Shaping a minibinder against a Methanobacterium HEAT repeat protein

The starting design is a helical minibinder of 78 residues. It lays its first two helices across a PBS lyase HEAT domain repeat-containing protein from Methanobacterium, or possibly one domain of that protein.

Target sequence: MEMDEKDVAGLIENLNDPDWDVRNYIADILVKIGEPAINPLIKALKNDDLDIRMEAARVLGRIGNKKALTPLIGALKDEDVNFRKQAASAINKIIDKGTVPK

Starting binder: SDELREEAEELIEEIIEALREIAEEDDEESLEAALSIVKRLIKSLEAVDVDDEEIEEKIEELKEIAEFLKEKLEELKQ

Co-folded model of the target and the binder:
């Protein structure tokens, strides 16, 4: 069955689970999904729930797709210092994978 | 391909505009994050061995932003 944005959105809504192991398991699934998860994760950078914003940035950094760079830089204006730091970390991970084709 | 290269150049331009917006903020942590990102992006772009005038221009723009951020950060720390 092909994953779509609705299925991915359901996974993202659970990125705020209080159990670190559950959050990490869901994050691993989203990274394995890859490209289809990128746009929903970018939308999650604006989620009202800080934990979801934090985990969305972390997962986008792990996926490493440059499409997330501009939205993540926008997240550097967020009121929460920890989310800004997570966004910066994700940005640096994506940059390290290269932004210009060789 | 030239098409992929052109898409990358457009992305870098969008990143530059976002960084310029961050540079207008007075929040020290955001400015420090932006400076770190600018420096890393410059290093990444300089490591790409391409003879491309537009990429070189983007590197120069990023260097200007880095200098602006450095100066603004020094002012805020005073």
């Amino acid at each position: 069955m092909e994953m779509d944005e609705k299925d991915v959105a359901g996974l993202i809504e659970n990125l705020n689970d209080p159990d670190w192991d559950v959050r990490n398991y869901i994050a691993d699934i989203l990274v394995k999904i890859g490209e289809p998860a990128i746009n929903p994760l970018i939308k999650a950078l604006k989620n009202d729930d800080l934990d979801i914003r934090m985990e969305a940035a972390r997962v986008l950094g792990r996926i490493g797709n440059k499409k997330a760079l501009t939205p993540l830089i926008g997240a550097l204006k967020d009121e929460d210092v920890n989310f800004r730091k997570q966004a910066a970390s994700a940005i640096n991970k994506i940059i390290d994978k290269g932004t210009v084709p060789k | 391909s030239d098409e992929l290269r052109e898409e990358a150049e457009e992305l870098i331009e969008e990143i530059i505009e976002a960084l310029r917006e961050i540079a207008e903020e007075d929040d020290e942590e955001s400015l420090e994050a932006a400076l770190s990102i600018v420096k890393r992006l410059i290093k990444s772009l300089e490591a790409v061995d391409v003879d491309d005038e537009e990429i070189e221009e983007k590197i120069e723009e990023l260097k200007e932003i880095a200098e602006f951020l450095k100066e603004k950060l020094e002012e805020l720390k005073q």

The binder's first helix runs past target residues K66, L69, I73, L76 and K77, and its second crosses V81, R84, I91, N92, I95 and D96. The target's tail, around V100 and P101, rests against binder residues from all three helices. Every structure and binding effect here is computed, and none is measured in a laboratory. Each design is compared with the parent sequence, meaning the best one so far.

D27S changes a binder loop aspartate that forms a salt bridge with target R84. The design is predicted to bind more tightly and becomes the parent sequence. Serine only grazes R84, so the contacts do not explain the gain, though the bridge is evidently dispensable.

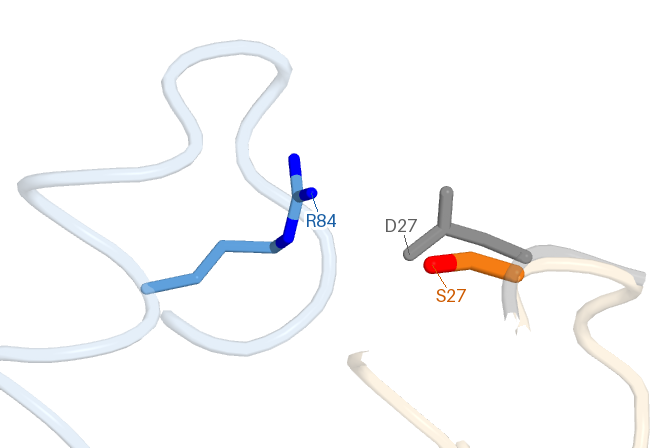
D27S beside target R84, with the old side chain in gray, the new one in orange and target residues in blue. Dashes in these pictures mark polar contacts in a single prediction; the discussion ignores those that don't recur across predictions.

A18E replaces a first-helix alanine resting on target I73. Predicted binding weakens, and alanine stays. The glutamate reaches I73 and G74 and forms a salt bridge with K77, but that may not repay the cost of holding a charge against a hydrophobic surface.

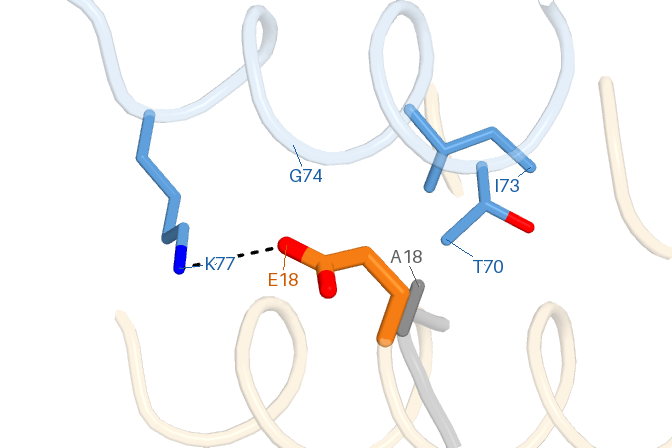
A18E with target T70, I73, G74 and K77.

L4Y+I12F+A18Y+I22F puts aromatic rings along the first helix. In the parent sequence, L4 and I12 brush target P101 and V100, A18 sits on I73, and I22 lies against L76 and K77. This design is predicted to bind far more weakly and is dropped. No reliable binding arrangement emerges. The rings may crowd the interface, but no single one can be blamed.

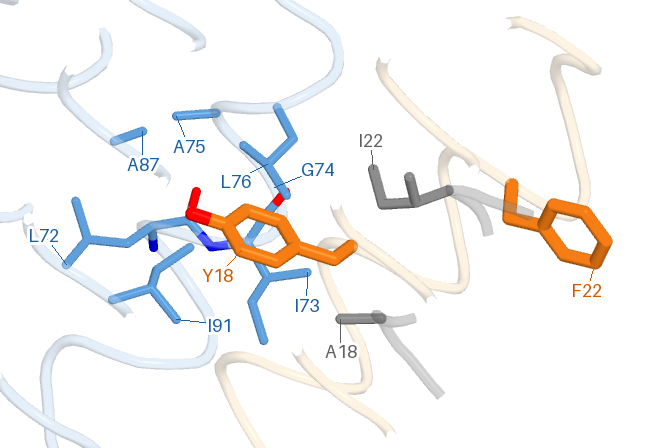
I22F and A18Y, laid onto the parent sequence's pose, near target I73, G74, L76 and I91.

A47W enlarges a second-helix alanine that has no consistent target contact. Much weaker binding is predicted, so A47 remains. Tryptophan just skims target T99, while binder A8 and L45 lose V100 and E29 loses V81. The bulky ring probably disturbs how the tail settles.

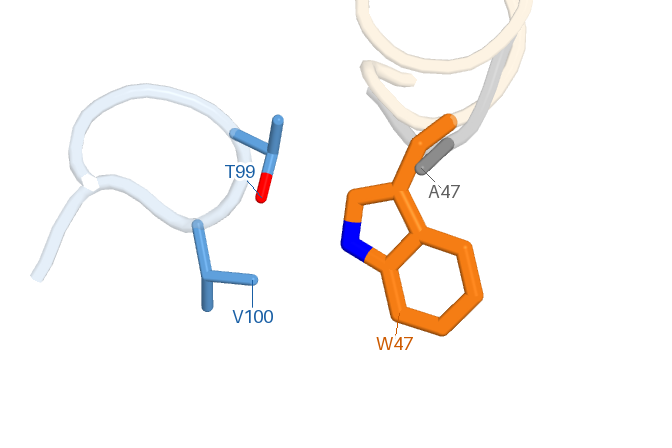
A47W near target T99 and V100.

I55V trims a third-helix isoleucine that touches target V100. The design is expected to bind much more weakly and is set aside. Valine makes no lasting target contact, and binder V48 also loses V100. Isoleucine may help shape the hydrophobic seat for the tail.

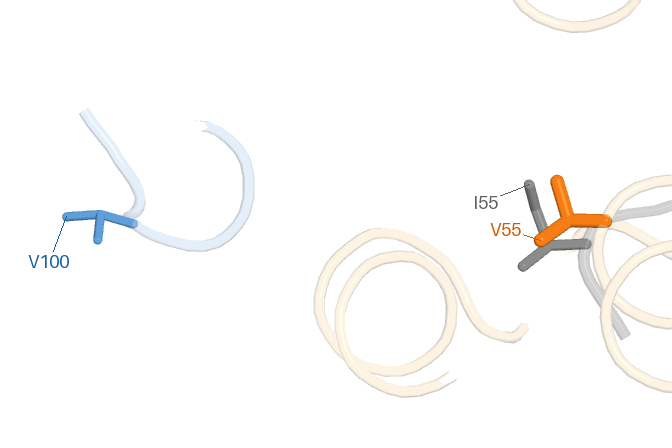
I55V near target V100.

E14A removes a first-helix glutamate that only brushes target T70. Predicted binding drops sharply, and E14 is kept. The model cannot place this binder with confidence, which so slight a contact does not explain.

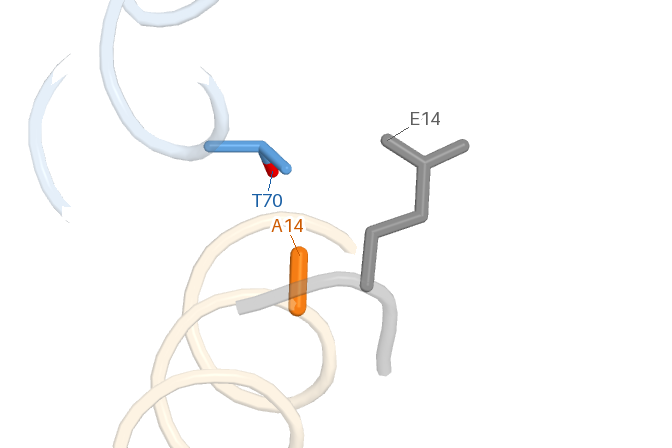
E14A near target T70.

L19I rearranges a first-helix side chain lying against target I73. The prediction is for far weaker binding, so leucine stays. No dependable complex is found. Isoleucine branches closer to the backbone, suggesting that shape matters here as well as hydrophobicity.

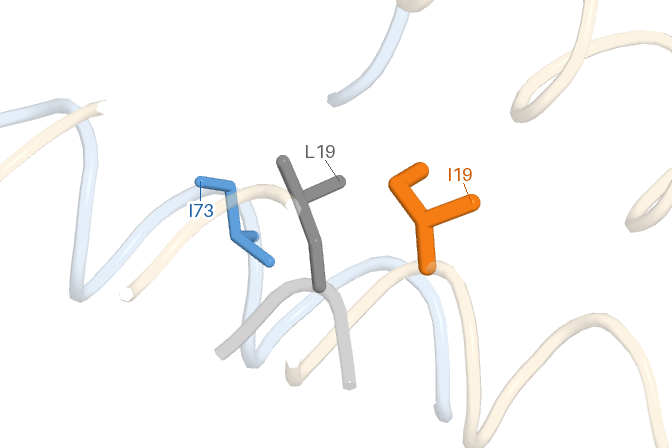
L19I beside target I73.

I12L+E14Q+L19F+I55L changes two first-helix residues that graze target V100 and T70, along with L19 on I73 and I55 on V100. The combination is predicted to bind much more weakly and is discarded. Q14 settles on T70, F19 keeps I73, and binder I37 gains L76 and A88. However, neither new leucine holds V100, and binder A8, E29 and R40 lose their packing on V100, V81 and I95, respectively. A looser tail may contribute, though the individual effects cannot be separated.

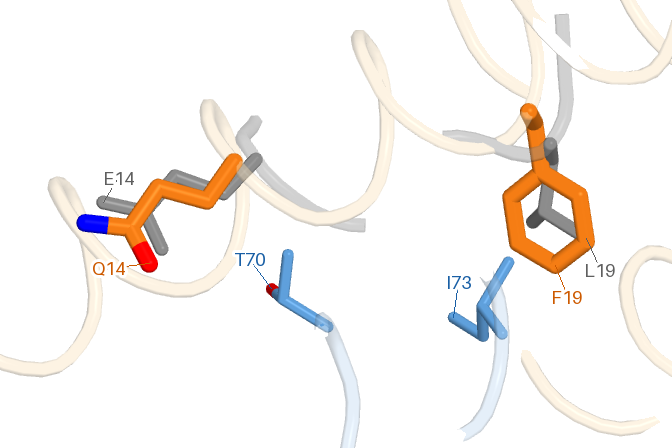
L19F and E14Q with target T70 and I73.

L11R swaps a first-helix leucine lying along target K66. Computed binding is much weaker, leaving L11 in place. Arginine still touches K66 and binder L41 gains contact with I95, but A8 loses V100. Leucine can pair with lysine's hydrocarbon stem, whereas arginine likely brings like charges too close.

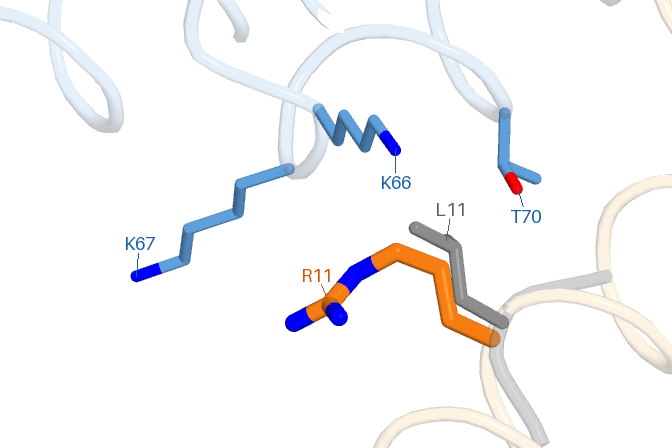
L11R near target K66, K67 and T70.

E25L replaces a loop glutamate that leans on target K77. This design is predicted to bind more tightly, so L25 joins S27 in the parent sequence. Leucine lightly touches L76 and K77, and binder L41 gains contact with I95. A nonpolar group may suit this edge of the hydrophobic patch, though the light contacts make that uncertain.

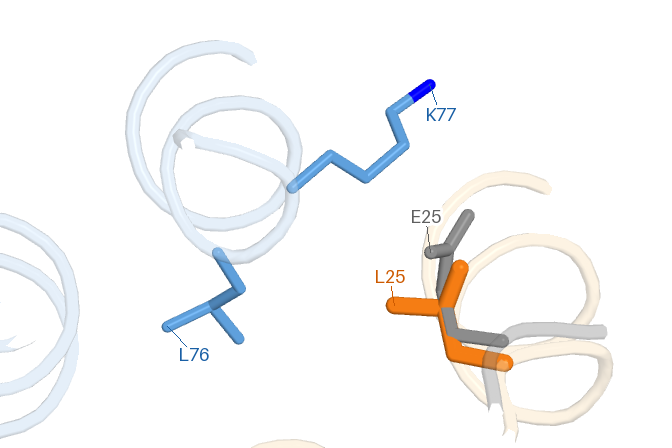
E25L beside target L76 and K77.

R40N shortens a second-helix arginine that lies across target N92, I95 and D96, hydrogen bonding to N92 and forming a salt bridge with D96. Weaker binding is predicted, and R40 stays. Asparagine hydrogen bonds to N92 and D96 and touches I95, but the salt bridge is gone and binder L41 loses I95. Neutral hydrogen bonds seem an incomplete replacement for the charge pair.

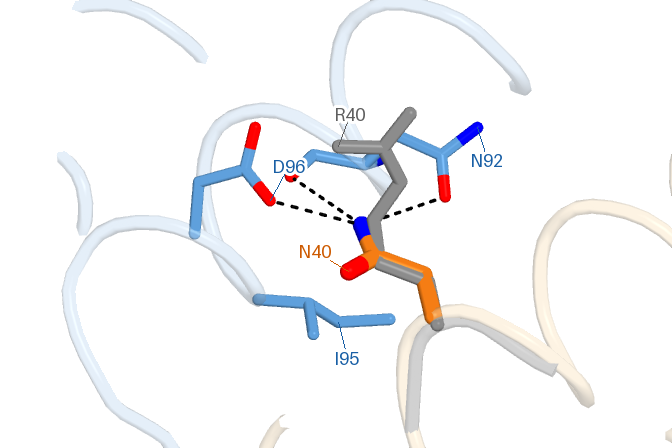
R40N with target N92, I95 and D96.

V48A shrinks a loop valine resting on target V100. The design is predicted to bind about as tightly as the parent sequence, which keeps its valine. Alanine only skims V100 and K102, suggesting that this peripheral contact contributes little.

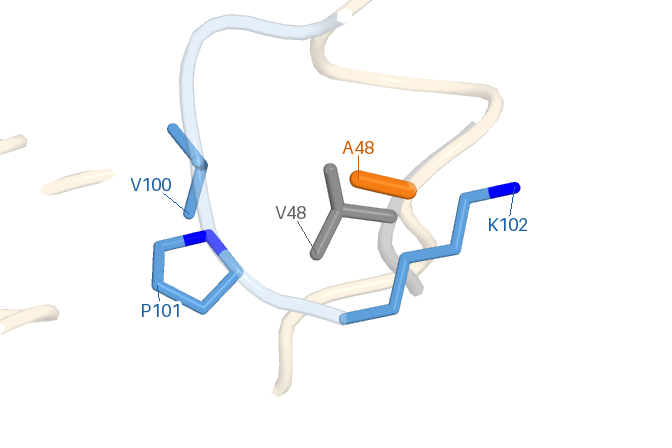
V48A near target V100, P101 and K102.

R40L returns to the arginine that spans target N92, I95 and D96. The design is expected to bind far more weakly and is not kept. Leucine touches N92 and I95 but can form neither the hydrogen bond nor the salt bridge. Binder A33 gains L76, while L4, A8 and V48 lose the tail. Together with R40N, this suggests a preference for positive charge, with a polar group better than a nonpolar one.

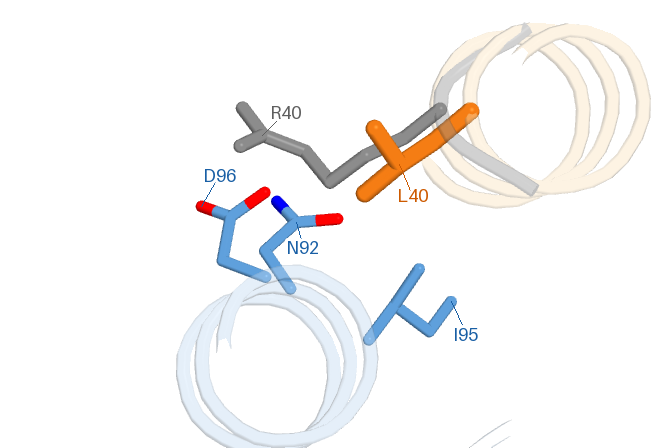
R40L with target N92, I95 and D96.

I37L alters a second-helix isoleucine sitting on target I91. Predicted binding falls steeply, so I37 remains. The model finds no trustworthy placement. Since the two side chains are the same size, isoleucine's branching probably fits this spot better.

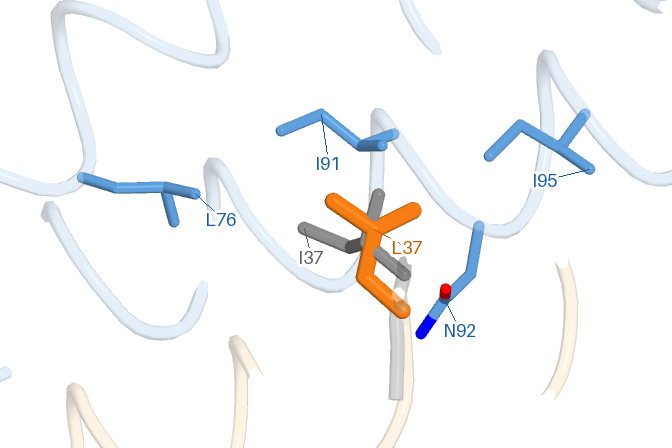
I37L among target L76, I91, N92 and I95.

L4E+E29T+A33L+S44H changes one first-helix and three second-helix positions. Beforehand, L4 touches target P101, E29 lies on V81 and R84 and forms a salt bridge with the latter, A33 grazes A88, and S44 brushes I95, G98 and T99. Tighter binding is predicted, and all four substitutions enter the parent sequence. E4 keeps P101, T29 keeps V81 and R84 without the bridge, and H44 rests on I95. L33 reaches L76, R84, K85 and A88, and binder I37 gains A88. R40 loses its hydrogen bond to N92 and its packing on I95 and D96, but keeps its salt bridge. Filling the space at position 33 is a plausible benefit, though no substitution can be credited alone.

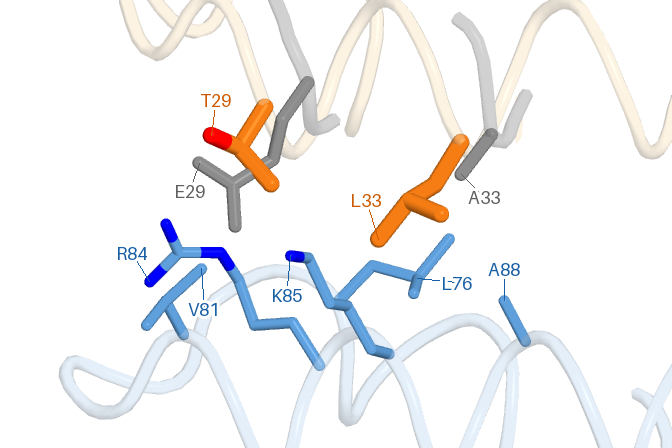
A33L and E29T with target L76, V81, R84, K85 and A88.

I37P replaces the isoleucine that now touches target A88 and I91. The design is predicted to bind much more weakly and is left behind. Proline retains only I91. Binder R40 regains its N92 hydrogen bond and I95 contact, but A8, L33 and L41 lose V100, L76 and I95, respectively. Proline cannot donate a backbone hydrogen bond, so it likely distorts the helix as well as losing isoleucine's fit.

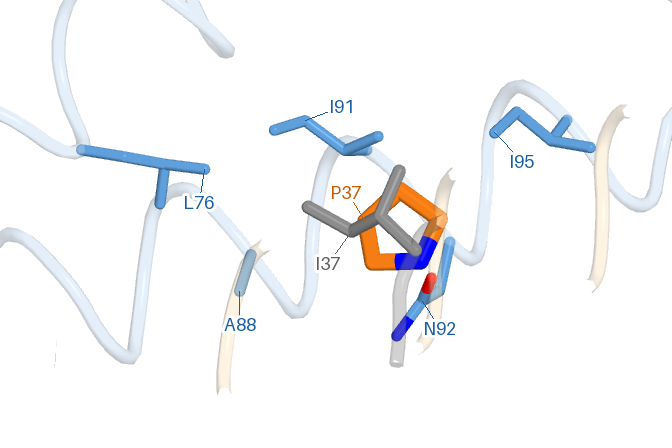
I37P among target L76, A88, I91, N92 and I95.

E14Q+L19F+S27W+H44F changes residues that brush target T70 and R84 (E14 and S27) and rest on I73 and I95 (L19 and H44). Far weaker binding is predicted, and the parent sequence stands. Q14 and F19 keep similar contacts, W27 meets K77, and F44 spreads over I95, G98, T99 and V100. Meanwhile, binder A8 loses V100 and T29 loses R84. The rings may displace existing contacts, but the cause cannot be isolated.

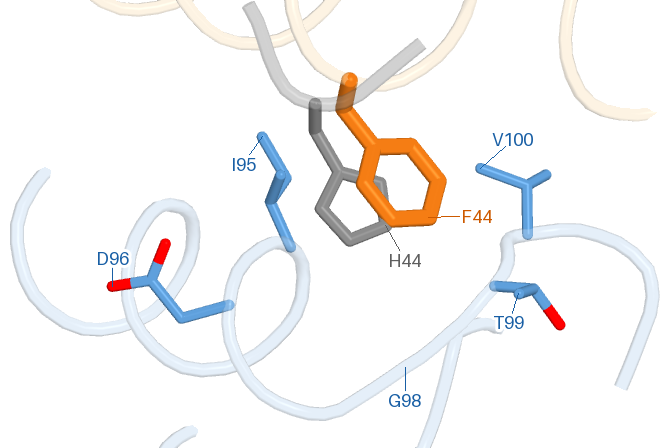
H44F with target I95, G98, T99 and V100.

L33K replaces the second-helix leucine nestled among target L76, R84, K85 and A88. The design is predicted to bind much more weakly, so leucine stays. No credible complex is obtained. Lysine would probably bury a positive charge beside the already positive R84 and K85.

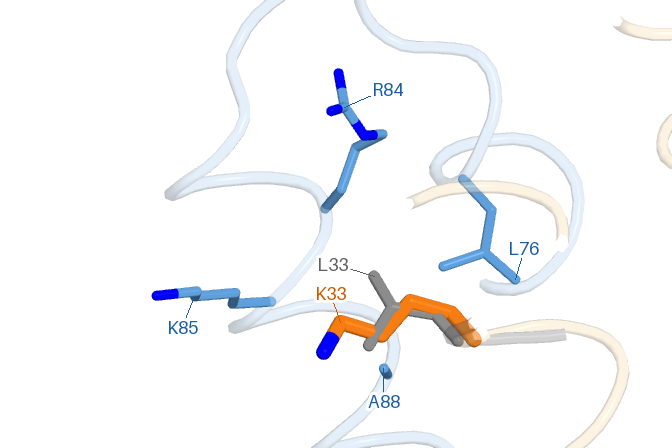
L33K among target L76, R84, K85 and A88.

The best design overall is L4E+E25L+D27S+E29T+A33L+S44H. It is predicted to bind far more tightly than the starting design, and its interface is modelled with confidence.

Final binder: SDEEREEAEELIEEIIEALREIAELDSETSLELALSIVKRLIKHLEAVDVDDEEIEEKIEELKEIAEFLKEKLEELKQ

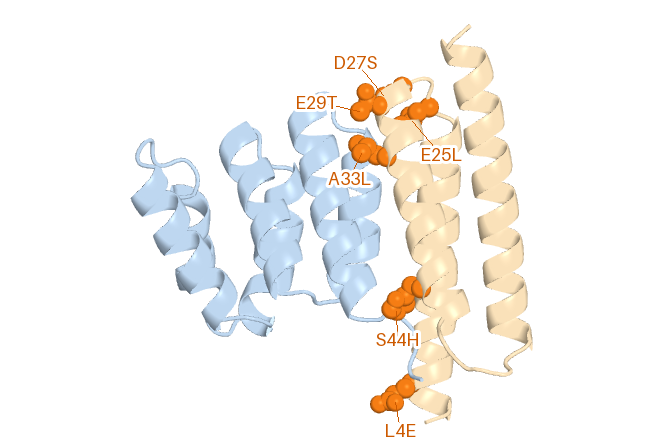
The final complex, with the target in pale blue, the binder in pale orange and side chains that differ from the start as orange spheres.

The predictions favor a closely fitted hydrophobic center. On the binder's first helix, I15, a small A18, L19 and I22 cover target L69, I73 and L76, with L11 along K66 and L25 beside K77. On the second, L33 and I37 cover L76, A88 and I91, while L41 and H44 meet I95. Binder A8 and L45 hold the tail at V100, and the A8 contact disappears in many of the designs predicted to bind more weakly.

Around that center, the predictions favor a positive R40 facing target D96. The best design also keeps binder E21 paired with K77 and S30 hydrogen bonded to R84 and the L76 backbone, while it does without salt bridges to R84. Binder E14 and I55 appear worth keeping despite their limited contacts. The predictions argue against positive charge at binder positions 11 and 33, glutamate at 18, proline at 37, tryptophan at 47, and exchanging leucine and isoleucine at 19 or 37.